Engineer: The target is a DUF6751 family protein from Eubacteriales, or possibly one domain of it, and the binder is a nanobody.

Target: MFPHTITLYNYTKAGYNRTVLRGVLWEDTKAKNVNKSGSAAVDSVRVFIPFDVDSGDAVYKLPADYQIAPAGSWTMQTKPKDFIVKGECSFAPVPGGSISELTQNYDALSITSVTTCDFGSLQHWEVGGK

Starting binder: EVQLVESGGRLVRTGGSLRLSCAASGFTVDDYHIGWFRQAPGKEREVVAAIIGELAYPWHADFVKGRFTISRDNAKNTVYLQMNSLKPEDTAVYYCAAKDLYSTSSDNYYWGQGTQVTVSS

Structure prediction before any mutation:
Amino acid sequence: MFPHTITLYNYTKAGYNRTVLRGVLWEDTKAKNVNKSGSAAVDSVRVFIPFDVDSGDAVYKLPADYQIAPAGSWTMQTKPKDFIVKGECSFAPVPGGSISELTQNYDALSITSVTTCDFGSLQHWEVGGK
Amino acid sequence: EVQLVESGGRLVRTGGSLRLSCAASGFTVDDYHIGWFRQAPGKEREVVAAIIGELAYPWHADFVKGRFTISRDNAKNTVYLQMNSLKPEDTAVYYCAAKDLYSTSSDNYYWGQGTQVTVSS
């Protein structure tokens, strides 16, 4: 089990949903030069999330399915922007409330990439943030 | 040129120990996910252990947990697999594989040639 926790904020039409994910690997690359291959390595963080991550009672859905029925679910989206915070963040979105309190007052990163990695039974997402 | 060269596979008795090495050239091991895979005759290749991310977080498959330990030595540009309490079912060709942390292509893994491990009863 990976040692870290993140708090995920998923966009919905009614505001943001908060989910805590336990058992992830947060790798902070900072704002140093990480563009070794010339690819879009502008992310300051990479998070490794196993497919069997502890998401409490919430169920993972692909982005398209999440936008249809977000209740009790979580996803990972670059558009619309979803946000992540290292650890269990106390910010609680209110219906119709602004996400700017999160982005201004907490160390929240927007999700910039989501990639699936599969080494046989080692299945996980690699999630970029800045 | 990216190359991975496995070594250390040999015949050992049940309950024995063995250390495999994966020497990397053409890249630095801290820029890659590096994993150990194995394939027994007539079976699919399966992941055994991996070093995840730049911080080298070790991951182990459940069937080797507590028996095998993966590690990385950046000074030698090498990844190791320490195998303890070996069983006949661990008999396989063991492969080292690497994936670039900064590549967006999920299918570009580099593979070594493999090293044979045989565990006798």

Where is the site?

Analyst: All structures and outcomes here are computed, not measured. The binder covers the target's hydrophobic Phe2, Leu25, Phe48, Phe119 and Leu122, alongside charged Glu27, Lys36 and Glu126. Numbering is sequential, not an antibody scheme.

Engineer: Every change I name is on the binder. Should His33 to Tyr in CDR1, with Tyr109 to Ile in CDR3, be avoided?

Analyst: Not necessarily; the prediction is neutral. Tyr33 keeps target Phe48 and Glu126 and adds Phe119 and His124, while position 109 stays against Phe119. The extra contacts bring no clear gain, so the starting design stays.

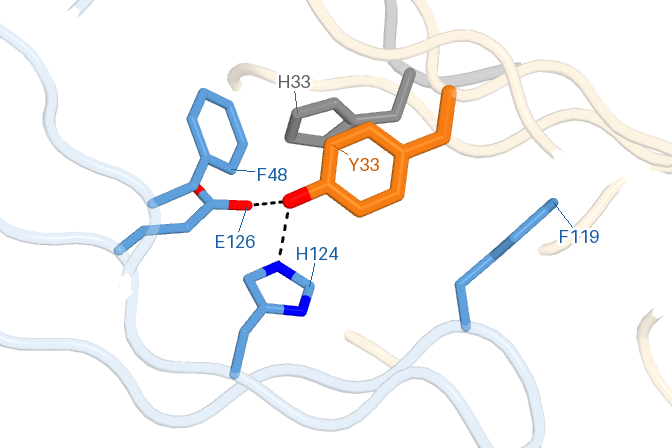
His33 to Tyr near target Phe48, Phe119, His124 and Glu126, with the old side chain gray, the new orange and target residues blue. In every panel, a dashed line is a polar contact in that particular model; the text follows the consensus of the predictions, so the two can differ.

Engineer: Would Tyr57 to Lys in CDR2, with Leu101 to Tyr and Tyr109 to Leu in CDR3, hurt the grip?

Analyst: Yes, predicted binding weakens, and the mutant cannot be placed reliably. Lysine may poorly replace a ring lying against target Phe2, Pro3 and Leu25.

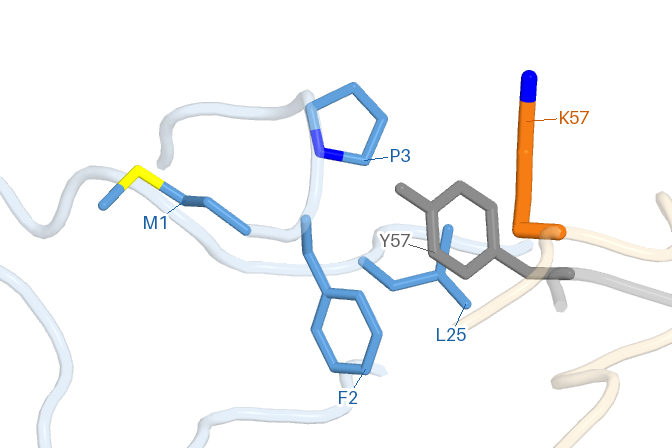
Tyr57 to Lys near target Phe2, Pro3 and Leu25.

Engineer: Would switching to Ile52 to Leu, Tyr57 to Phe and Ser106 to Asp improve our hit?

Analyst: No, it's predicted to be a lateral move. In CDR2, Leu52 loses target Leu25 and Phe48, and Phe57 keeps its packing but drops the hydrogen bond to target Met1. CDR3's Asp106 sits near like-charged target Asp118.

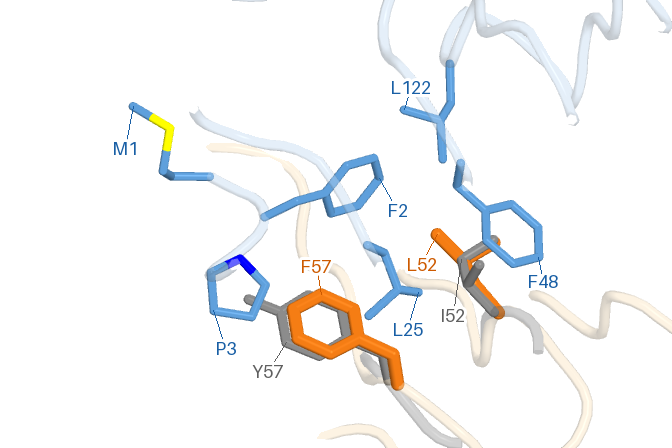
Tyr57 to Phe and Ile52 to Leu near target Phe2, Leu25 and Phe48.

Engineer: Should I avoid Ile52 to Leu, Pro58 to Arg and Leu101 to His?

Analyst: Together, yes: modelled binding drops, with no dependable pose. Pro58 has no stable target contact, but its rigidity may support CDR2.

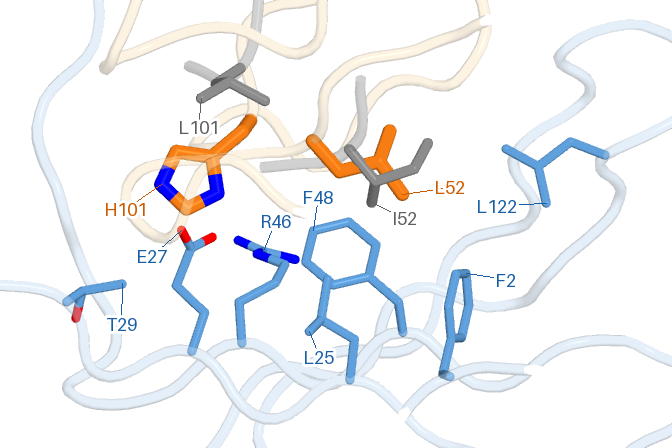
Ile52 to Leu and Leu101 to His near target Arg46 and Phe48.

Engineer: Would Ile52 to Thr with Gly53 to Asn loosen the hold?

Analyst: Yes, it's expected to, and the placement becomes uncertain. Polar threonine probably suits the target's hydrophobic patch poorly, and asparagine may crowd target Glu27 and Phe48.

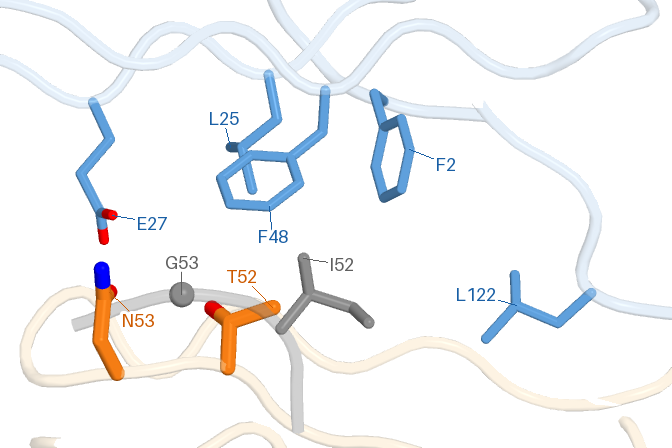
Ile52 to Thr and Gly53 to Asn, laid onto the earlier pose, near target Glu27 and Phe48.

Engineer: Would Leu55 to Asn with Tyr57 to Trp, both in CDR2, be an upgrade?

Analyst: No, predicted binding is similar. Asn55 loses packing against target Glu27 but keeps the backbone hydrogen bond, and Trp57 covers the same patch as tyrosine. The starting design remains the best so far.

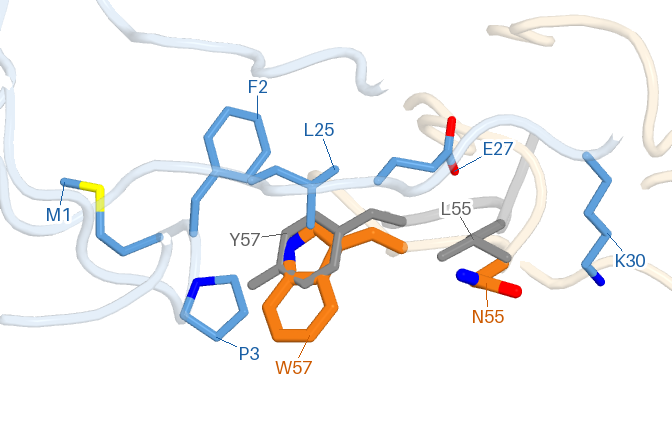
Tyr57 to Trp and Leu55 to Asn near target Phe2, Leu25 and Glu27.

Engineer: Should Ile52 to Arg, Trp59 to Leu and Ser106 to Gly be avoided?

Analyst: Yes, computed binding falls, with no clear pose. Arginine brings charge to a hydrophobic patch, and CDR2 loses the Trp59 ring against target Leu122; either could contribute.

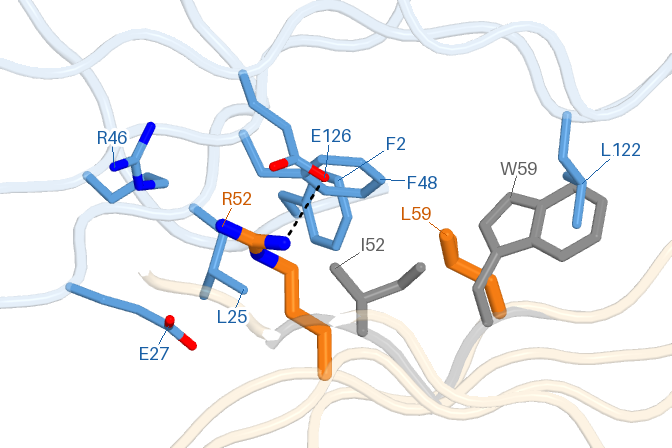
Ile52 to Arg and Trp59 to Leu near target Phe48 and Leu122.

Engineer: Would Glu54 to Leu with Leu101 to His hurt the grip?

Analyst: No, it's predicted to improve, and both changes carry forward. CDR2's Leu54 keeps the backbone hydrogen bond to target Glu27 while removing a neighboring negative charge, plausibly easing repulsion. His101 only grazes target Arg46 and Glu126.

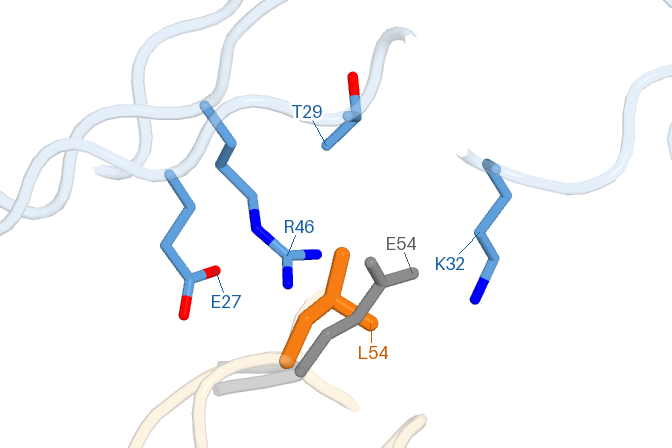
Glu54 to Leu near target Glu27 and Lys32.

Engineer: Would adding His33 to Tyr, Lys99 to Arg and Asp107 to Tyr improve our hit?

Analyst: Yes, the predicted gain is large, and all three stay. The pose shifts, and CDR3's position 99 trades a salt bridge with target Asp118 for one with Glu126. Binder Asp30 and Asp31 now pair with target Lys32 and Lys36. Tyr33 rests against target Phe48 and Glu126, while Tyr107 makes no lasting contact. No single change can take the credit.

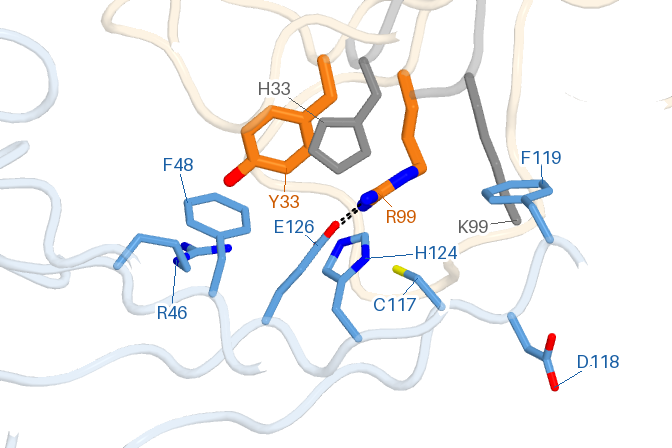
His33 to Tyr and Lys99 to Arg near target Phe48, Asp118 and Glu126.

Engineer: Should I steer clear of Tyr57 to Phe, Tyr102 to Phe and Ser106 to Ala?

Analyst: Not necessarily; modelled binding holds, though the mutant isn't kept. Removing the hydroxyls costs hydrogen bonds to target Met1, Asn33 and Thr116, but the packing survives, suggesting those bonds are dispensable.

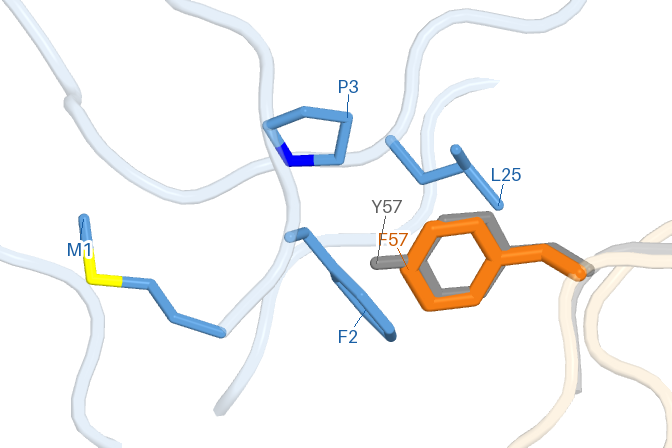
Tyr57 to Phe near target Met1, Phe2, Pro3 and Leu25.

Engineer: Would Ile52 to Leu, Leu55 to Arg and His101 to Leu weaken binding?

Analyst: Yes, sharply in the prediction, leaving no trustworthy pose. In the best design so far, His101 hydrogen-bonds to target Asn33, which a leucine side chain cannot do. The CDR2 changes may also matter.

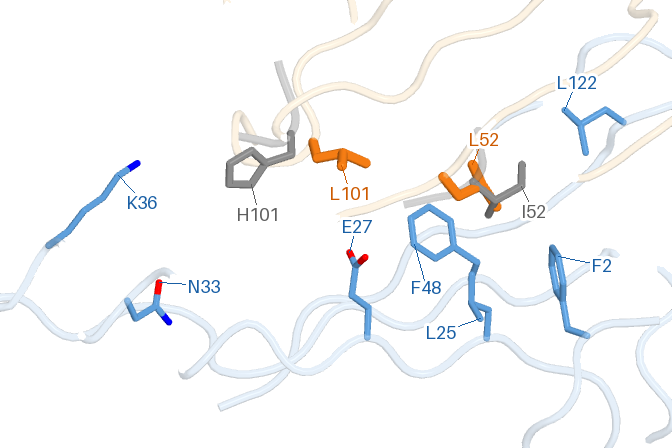
Ile52 to Leu and His101 to Leu near target Asn33 and Phe48.

Engineer: Would Tyr102 to Phe, Ser106 to Ala and Tyr109 to Ile, all in CDR3, beat the best design so far?

Analyst: Yes, it's a predicted improvement, and they carry forward. They retain contact with target Lys36, Cys117 and Phe119, respectively. Binder Tyr107 now meets Phe119 too and hydrogen-bonds to target Asp118's backbone. Perhaps the smaller Ile109 makes room, though its effect isn't isolated.

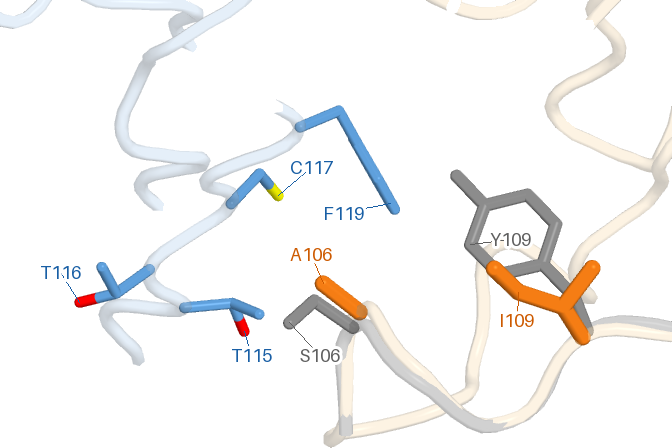
Ser106 to Ala and Tyr109 to Ile near target Cys117 and Phe119.

Engineer: Should Tyr33 to Met with Ile52 to Leu be avoided?

Analyst: Yes, predicted binding drops steeply. Met33 loses the hydrogen bond to target Arg46, and Leu52 loses target Phe48 and Leu122. The pose shifts, and binder Asp30 loses its backbone bond to target Lys32.

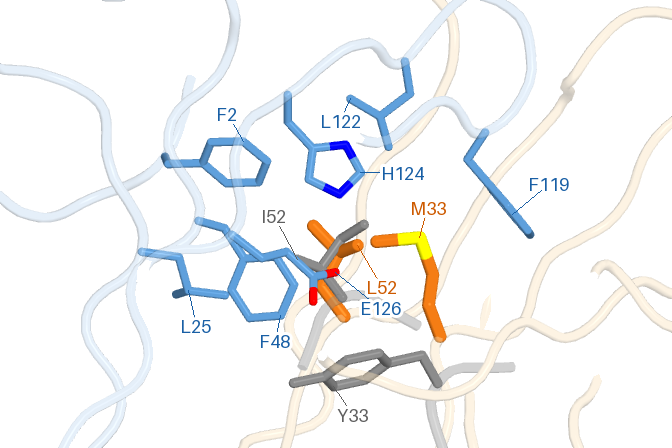
Ile52 to Leu and Tyr33 to Met near target Phe48, Phe119 and Leu122.

Engineer: Would Ile52 to Val with Leu55 to Val hurt the grip?

Analyst: Yes, a large loss is expected. Val52 no longer reaches target Leu122, and Val55 trades target Glu27, backbone bond included, for Leu25. Binder Asp30 also releases target Lys32. The shorter side chains may seat CDR2 differently.

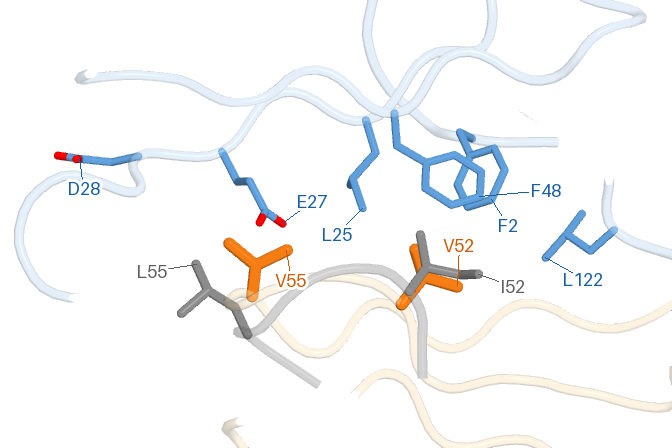
Ile52 to Val and Leu55 to Val near target Leu25, Glu27 and Leu122.

Engineer: Would adopting Trp59 to Val with Ser105 to Glu improve our hit?

Analyst: No, it's a major predicted setback. As the pose shifts, position 59 leaves target Ser121 and Leu122 for Met1 and Phe2. In CDR3, Ser105 only brushes target Thr115, and Glu105 finds no steady partner.

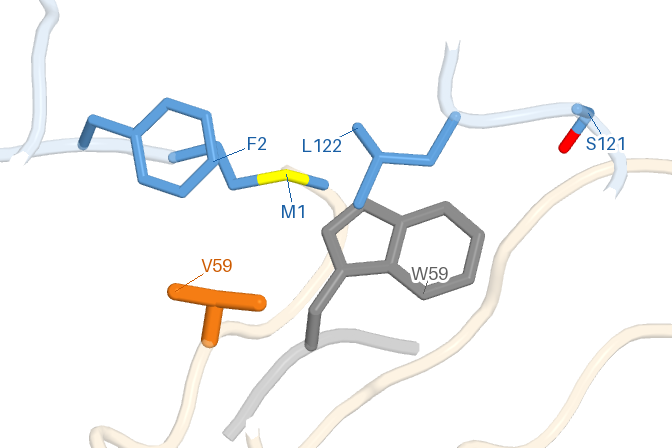
Trp59 to Val near target Met1, Phe2, Ser121 and Leu122.

Engineer: Should I avoid Gly53 to Ala, Phe102 to Val and Tyr107 to Ser?

Analyst: Yes, computed binding is far weaker, and the pose is unresolved. The rings against target Lys36 and Phe119 disappear, and alanine may not fit where glycine does.

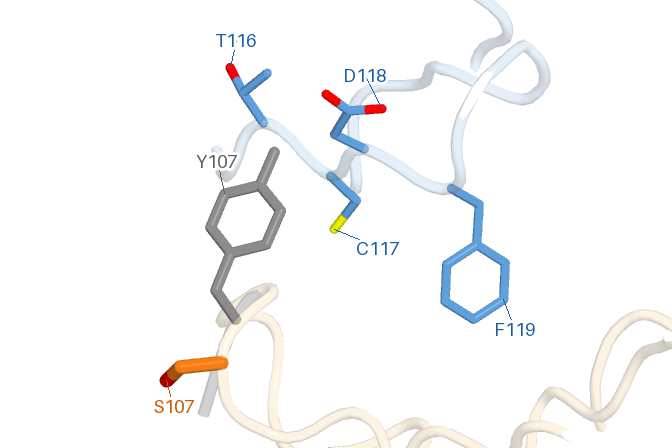
Tyr107 to Ser near target Asp118 and Phe119.

Engineer: Would Trp59 to Val with Thr104 to Tyr loosen the hold?

Analyst: Yes, greatly, by prediction. CDR3's Tyr104 gains a hydrogen bond to target Arg46, but the pose shifts and Val59 again leaves target Ser121 and Leu122. Both Val59 mutants fare badly, suggesting that tryptophan's bulk matters.

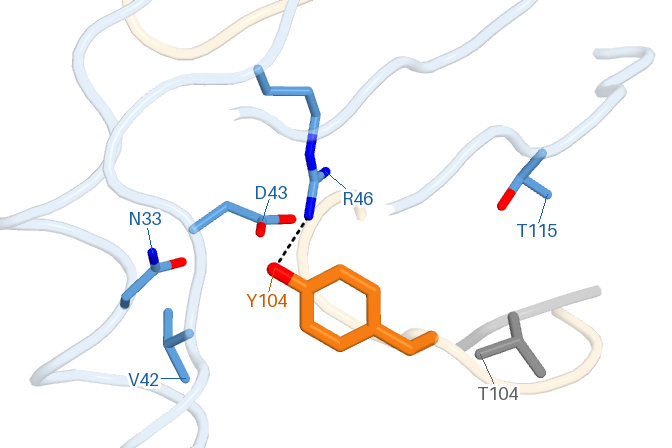
Thr104 to Tyr near target Arg46 and Thr115.

Engineer: Which design is best overall?

Analyst: The one carrying Tyr33, Leu54, Arg99, His101, Phe102, Ala106, Tyr107 and Ile109. It has a confidently modelled interface and is predicted to bind far better than the start.

Final binder: EVQLVESGGRLVRTGGSLRLSCAASGFTVDDYYIGWFRQAPGKEREVVAAIIGLLAYPWHADFVKGRFTISRDNAKNTVYLQMNSLKPEDTAVYYCAARDHFSTSAYNIYWGQGTQVTVSS

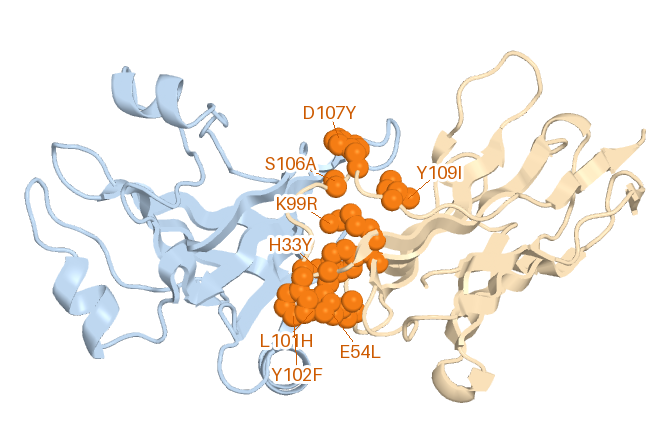
The final complex, with the target pale blue, the binder pale orange and changed side chains as orange spheres.

Engineer: What does this target want from a binder?

Analyst: The predictions favor hydrophobic packing edged by complementary charges. Binder Ile52, an aromatic ring at 57 and Trp59 cover the target's Phe2, Leu25, Phe48 and Leu122. Binder Tyr107 and Ile109 join framework Phe37 and Val47 around target Phe119, while binder Tyr33 meets target Arg46 and Phe48.

They also favor binder Asp30 and Asp31 facing target Lys32 and Lys36, binder Arg99 facing target Glu126, and uncharged residues at binder 54 and 55 that keep their backbone bonds to target Glu27.

They disfavor mutants with polar or charged residues at binder 52, lysine at 57, anything tried in place of Gly53, or a smaller side chain at 59. Because the changes come in groups, these preferences are inferences.